Client: How does a small protein cover an exposed strand edge and a greasy helix face without burying the charges around them? That is the problem posed by this UspA family nucleotide-binding protein from Methylacidiphilum.

The target sequence is: MTLEKILVGYDGSEKAKKALSLALKMAKAWGSKITVLAVSHPPEFDQDTQFDLERRKIVSELKWAMEKAAEEKVEVEIKTTMGDPADNIIRLAREGKFDLVVLGRRGLSRIGYWLTGSVSERVLRHSPCSILIVE

The starting minibinder, our first parent, is: DEDEDELFEDLEELMEAFRRFMRRFGRRKRLRGRFEGGKRGVPVLYVDLKKASDDPEEQEEILMELLEFIAEAQRKHGIPVILFLKL

Backbone model:
């Protein structure tokens, strides 16, 4: 069994771009289906103004991802959600039955917190799939 | 308790498979597997591809074999693996 469904957590950082590039290589090598997930942070104050700015940032970052996928001739699915990135990534990976999650190191701080100490025990028992973290 | 014993046995099998994988590639002496967490830690592998090889084609070959190892471990043992990859 190969890695057929791959979820890429994407926030536009340089490490997230590297993570996406690796996922595209997997798609080219193994025919893996790629889903790119962008997660918006909830605004703290003026929700309408901050929400508009966050939406524009996400669209801009996703434009790069879509252009990169097109350059590599790989079809990708784009998904956006709002909230805590780690929670959304893990929930979608479980619900979508993904085989691998690929992240850049910056997104890792929340998942890395979960993998050390007492949170690590819960992740071991309930992790939906393997995780590749690009540094 | 029984789930813990099964998981521990599968982790030992996974570590043995990892050691065999590491022996296949001599330059991979810089590749490491570490378990983190408490008694039932998640398998965590740390790999620096630049330290394993300066050749981009060899780096990609090593990466693809590493990912196949992870896929097989997940399929065979039901154990997810965390891979930290430095490029």

Consultant: It begins by pairing its third strand with target I131 to E135 and resting its second helix on target M26 and W30. Every structure and effect we discuss is predicted, and none comes from a binding measurement. Replacements are always in the binder.

Client: Would you keep or drop a variant with G37T, K86R and L87F?

Consultant: Either way; predicted binding hardly shifts, so the parent stays. R86 turns a glancing contact with target E135 into a salt bridge. F87 still touches target V134 and adds packing and a backbone hydrogen bond to target K18, while T37 finds no partner. The extra contacts bring no evident net gain.

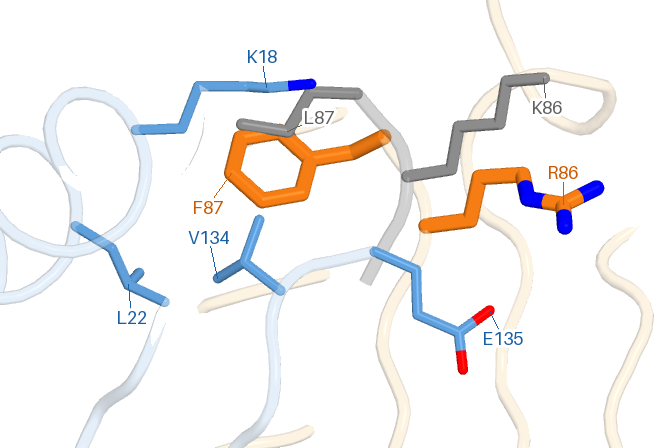
L87F and K86R near target K18, V134 and E135, with old side chains gray, new ones orange and target residues blue. Each close-up shows one of several predicted models, with close polar atoms joined by dashes; a bond that most other predictions lack is treated as absent in the text.

Client: Assume G37D, L63F and K86M are introduced. Is binding predicted to drop?

Consultant: No, it is predicted to stay about level. L63 only grazes target L22, whereas the larger F63 lies against target L22, M26 and L132. D37 has no steady contact, and M86 merely brushes target E135. There seems to be room for a ring at 63, without a reward in this combination.

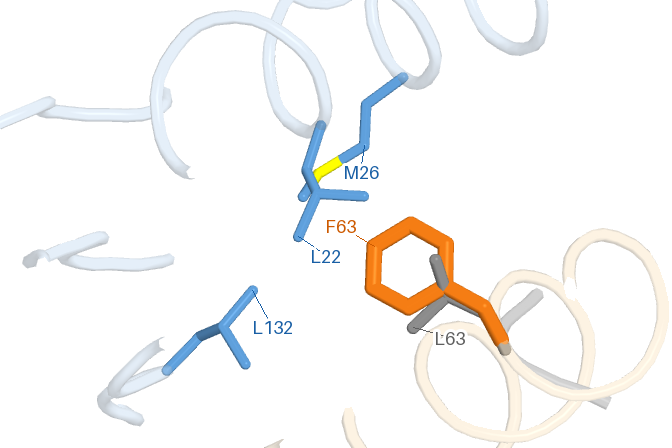
L63F beside target L22, M26 and L132.

Client: Judge the variant with R40E, K50T and L67V: does binding drop?

Consultant: No, it holds roughly steady in the model. E40 removes a positive charge from beside target R125 but forms no lasting contact, and neither does T50. The shorter V67 keeps target W30 and loses target M26, which binder M64 picks up, perhaps in compensation.

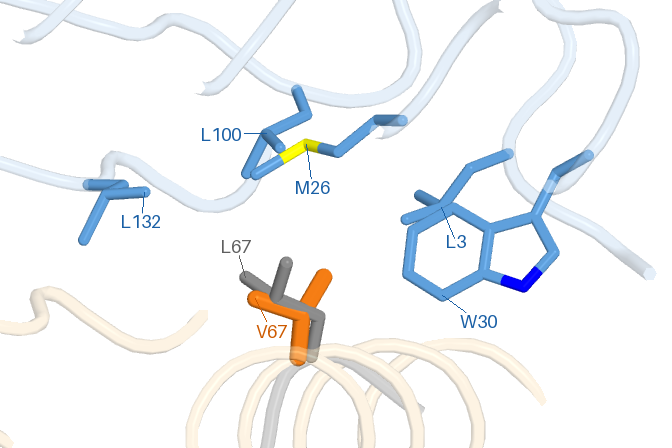
L67V with target M26 and W30.

Client: Are G41A, I82E and F84Q together expected to increase affinity?

Consultant: No; a large decrease is expected, and the binder has no reliable modelled placement. In the parent, G41 skims target L124, I82 rests on target L115, and F84 covers target I133 and E135. Making two hydrophobic strand residues polar plausibly spoils that packing, though A41 could contribute.

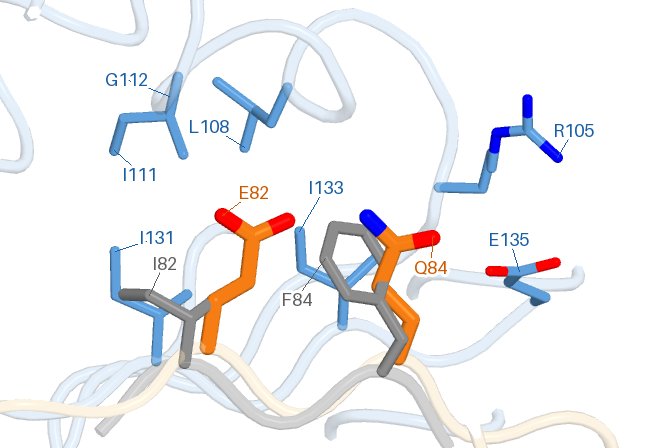
F84Q and I82E near target I131, I133 and E135.

Client: Is the variant with V81R, L83F and F84Y predicted to strengthen or weaken binding?

Consultant: To weaken it greatly. Yet the strand's backbone hydrogen bonds survive, F83 adds target S130 to its contact with target L132, and Y84 gains hydrogen bonds to target R105 and E135. Binder Q74 loses its bond to target D99. The contacts explain little; the charge at 81 or the bulk at 83 may be hard to accommodate.

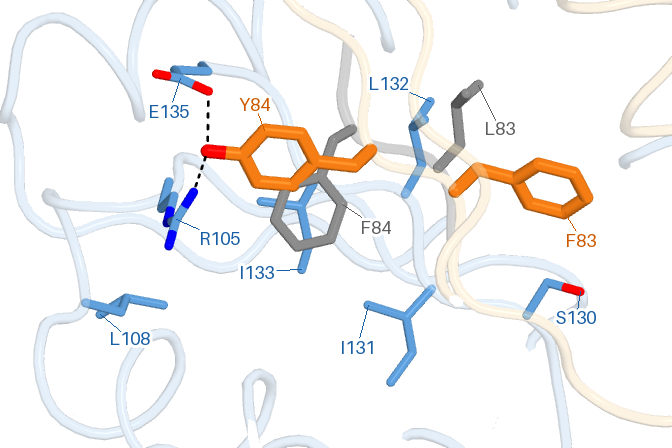
L83F and F84Y among target R105, S130, L132 and E135.

Client: Keep or drop L7A with L83M and F84L?

Consultant: Either way; computed binding is about the same. A7 gives up target L124, and L84 retains target I133 but not E135. Flexible, nonpolar M83 preserves leucine's strand pairing and its packing on target L132. The lost contacts appear dispensable here.

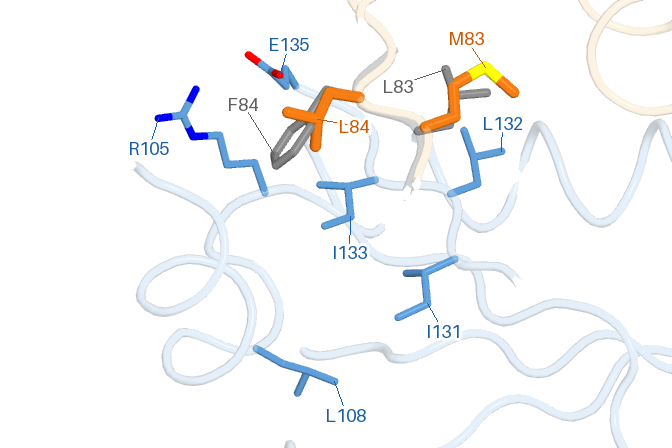
L83M and F84L with target L132, I133 and E135.

Client: Suppose we introduce R40P, V42L and P80I. Is binding predicted to fall?

Consultant: No, it should stay near the parent's. P40 removes the like charge beside target R125. L42 keeps target L124 but loses V123, while I80 extends from target C129 to P128. This looks like an even trade of nonpolar contacts.

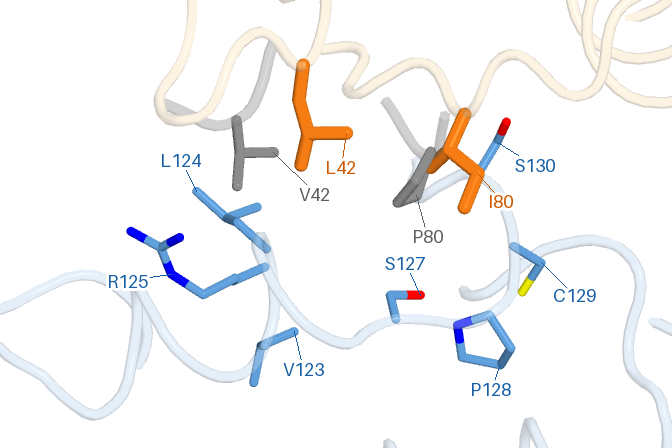
P80I and V42L near target V123, L124, P128 and C129.

Client: What is your judgment of E36Q, R40F and F84I: does binding drop?

Consultant: No, the prediction holds about steady. Q36 stays off the target, and F40 replaces a likely repulsion with packing against target E121 and R125. I84 touches target I133 and E135 as phenylalanine does, suggesting that this position needs no aromatic ring.

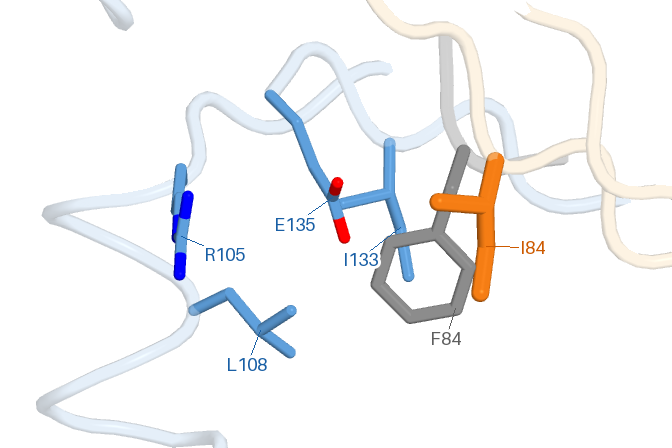
F84I beside target I133 and E135.

Client: Should we expect higher affinity from E4P, E68K and L83M?

Consultant: No; little change is expected. Position 4 has no steady contact before or after, and M83 again mimics leucine on target L132. K68 leans on target W30 as glutamate does, so the side chain's carbon stem probably matters more than its charge.

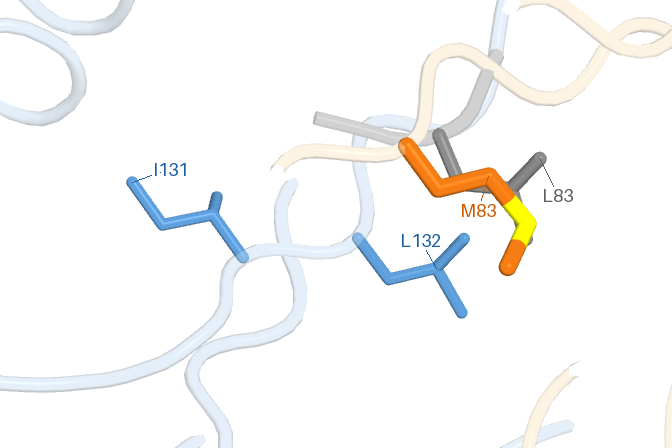
L83M next to target I131 and L132.

Client: Do E68L, I70G and I79V strengthen or weaken binding?

Consultant: Neither; predicted binding stays similar, although the binder shifts. L68 trades target W30 for T2. G70 gains a backbone hydrogen bond to target S130, which I70 only grazes, and V79 loses its faint contact there. Binder A71 leaves target L3, and binder Q74 swaps the backbone of target D99 and S130 for that of P128. The helix apparently has another comparable seat.

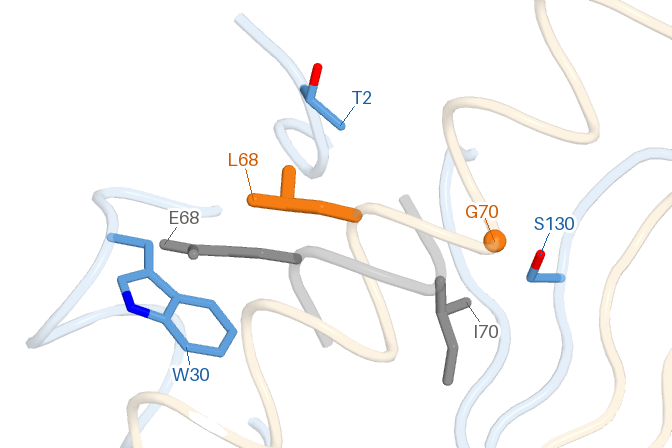
E68L and I70G with target T2, W30 and S130.

Client: Would you keep a variant carrying D3A, E4S and Q74D?

Consultant: It makes little difference to predicted binding, so the starting design remains the parent. Positions 3 and 4 stay out of contact. The shorter D74 loses all of glutamine's hydrogen bonds to target D99 and S130, which suggests they contribute little overall.

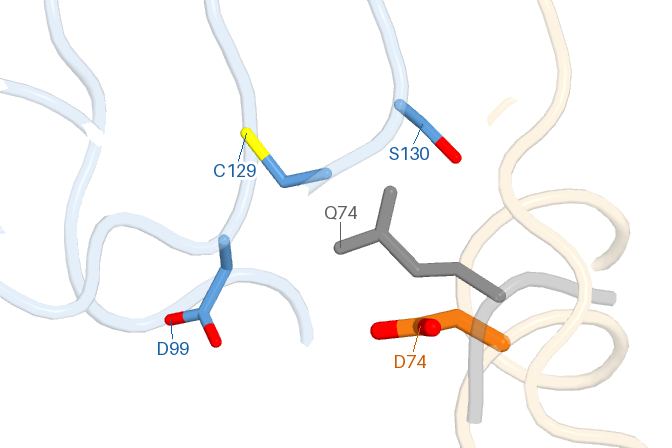
Q74D near target D99, C129 and S130.

Client: Assume V81T, F84L and L85Y go in. Is binding predicted to drop?

Consultant: Yes, it is predicted to drop. T81 keeps valine's backbone bonds, and L84 again loses target E135. Y85 spreads from target L132 onto L22, I133 and V134. Since F84L is tolerated in an earlier variant, suspicion falls on polarity at 81 or crowding at 85.

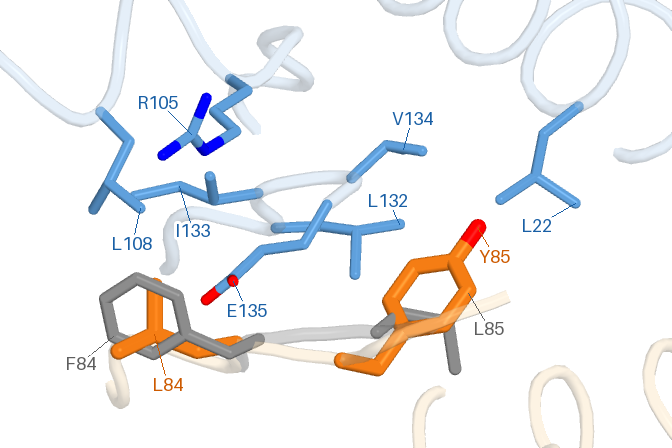
L85Y and F84L among target L22, L132, I133 and V134.

Client: Judge E60A with F84T and K86R: is binding lower?

Consultant: Yes, computed binding falls. A60 loses a marginal contact with target K25, and this time R86 forms no salt bridge. T84 keeps target E135 but loses I133, which both leucine and isoleucine reach. Uncovering that hydrophobic side chain is a plausible cause, though it is not isolated.

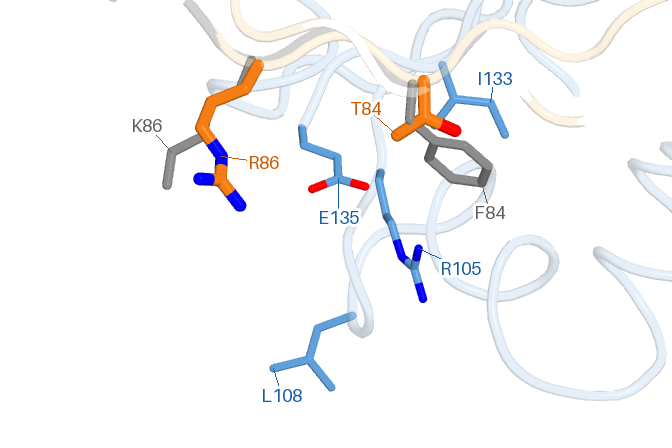
F84T and K86R near target I133 and E135.

Client: Are L7Y, G38S and V81I expected to increase affinity?

Consultant: Yes, an increase is expected, and this variant becomes the parent. The contacts do not explain it: Y7 loses leucine's packing on target L124, S38 has no steady partner, and I81 makes valine's backbone bonds to target S130 and I131. Replacing glycine might steady the binder's first strand, but that is conjecture.

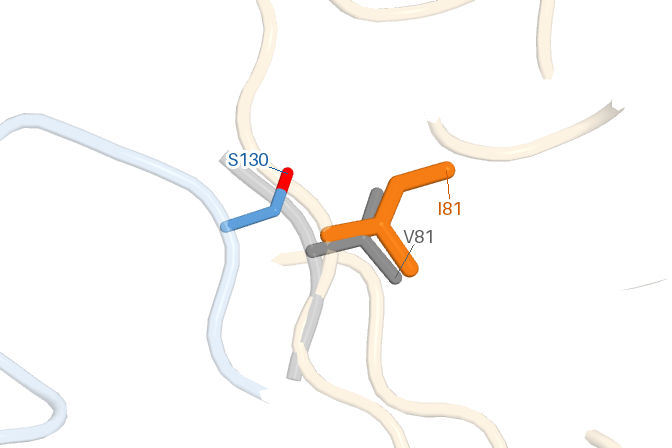
V81I beside target S130.

Client: On that new parent, do E60Y, E68F and L85F strengthen or weaken binding?

Consultant: They are predicted to weaken it. Here E60 has a salt bridge with target K25, and Y60 retains only the packing. F68 slips almost out of contact with target W30. F85 reaches target L22, I133 and V134 as well as L132, just as tyrosine does. The lost charge pair or an oversized ring could be responsible.

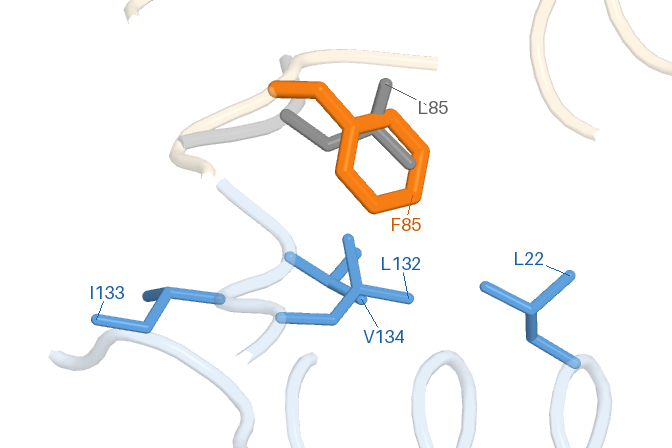
L85F with target L22, L132, I133 and V134.

Client: Would you keep or drop G37V, V44Y and I81V?

Consultant: Keep them; predicted binding improves, making this the parent. V44 has no steady target contact, but the longer Y44 hydrogen-bonds to the backbone of target L115. V37 makes no contact, and restored V81 keeps the strand pairing. Binder S38 now bonds to target E121, and the backbone of binder R40 to target R125, although R40 also nears the like charge of target R122. The new hydrogen bonds may account for the gain, but no single replacement can claim it.

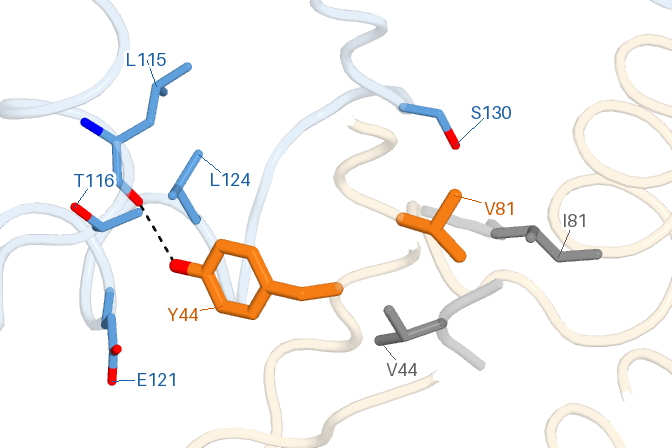
I81V and V44Y near target L115, E121 and S130.

Client: Suppose S38H, A71Y and L83K are added. Is binding predicted to drop?

Consultant: Yes, predicted to drop sharply. H38 loses serine's hydrogen bond to target E121, and bulky Y71 extends from target L3 to T2 and D99. The salt bridge from binder E4 to target R125 disappears. K83 keeps the strand pairing but puts a charge against hydrophobic target L132, probably at a cost that neutral methionine avoids.

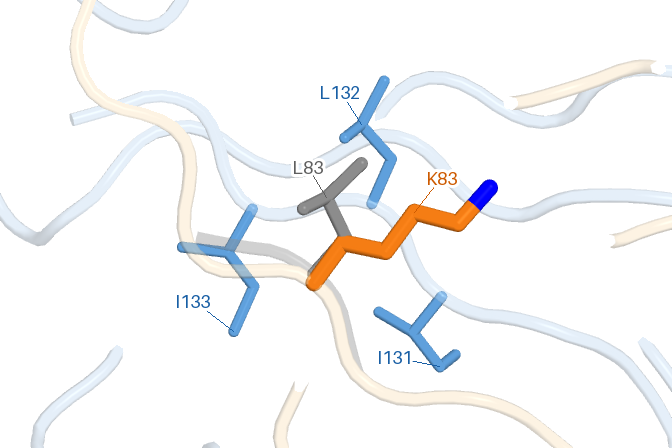
L83K against target I131, L132 and I133.

Client: How do you judge E68D, I79K and L85E: does binding drop?

Consultant: Yes, steeply, according to the prediction. The shorter D68 scarcely reaches target W30, and K79 loses a slight contact with target S130. E85 retains its backbone bonds but stops packing on target L132, and a carboxylate likely suits those oily surroundings poorly. The binder's E4 salt bridge and S38 hydrogen bond also vanish.

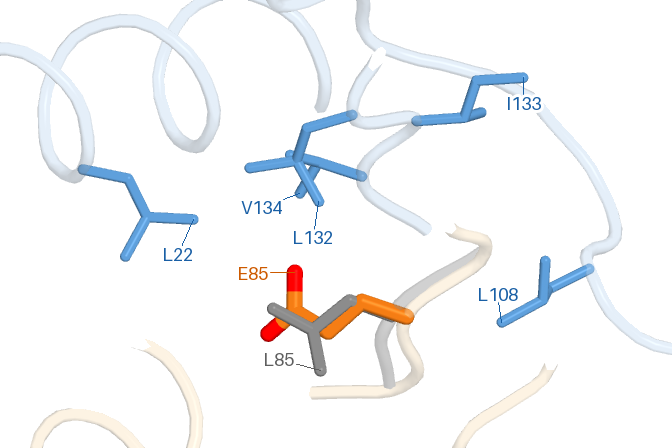
L85E among target L22, L132 and V134.

Client: Which design comes out best overall?

Consultant: The current parent, which carries L7Y, G37V, G38S and V44Y and is predicted to bind better than the start. In its confidently modelled interface, Y7 also packs against and hydrogen-bonds to target R125.

Its sequence is: DEDEDEYFEDLEELMEAFRRFMRRFGRRKRLRGRFEVSKRGVPYLYVDLKKASDDPEEQEEILMELLEFIAEAQRKHGIPVILFLKL

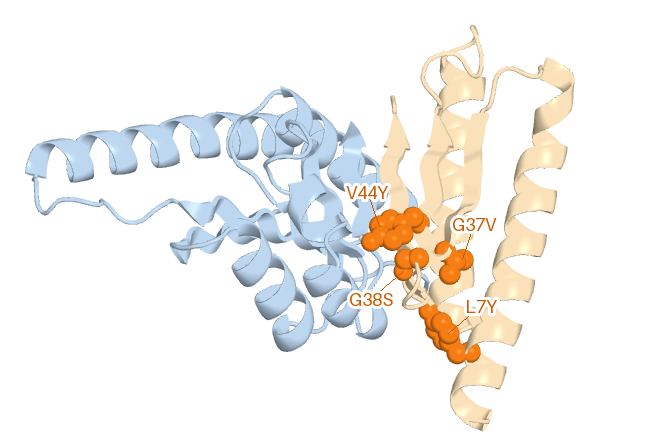
The final complex, with the target pale blue, the binder pale orange and side chains that differ from the start as orange spheres.

Client: So what does this target want from a binder?

Consultant: The predictions favor a strand at binder positions 81 to 85, paired with target S130 to E135 and carrying nonpolar side chains. That means valine or isoleucine at 81, isoleucine at 82, leucine or methionine at 83, phenylalanine, leucine or isoleucine at 84, and leucine at 85. Binder M64 and L67 cover target M26 and W30, with some latitude along that helix. At the rim, the favored design pairs binder E60 with target K25, S38 with target E121, Y44 with the backbone of target L115, and E4 and Y7 with target R125.

They argue against charged or polar side chains along that strand, and against rings at 83 or 85, even where contacts multiply. Because the replacements come in groups, these are shared patterns rather than proven effects of single residues.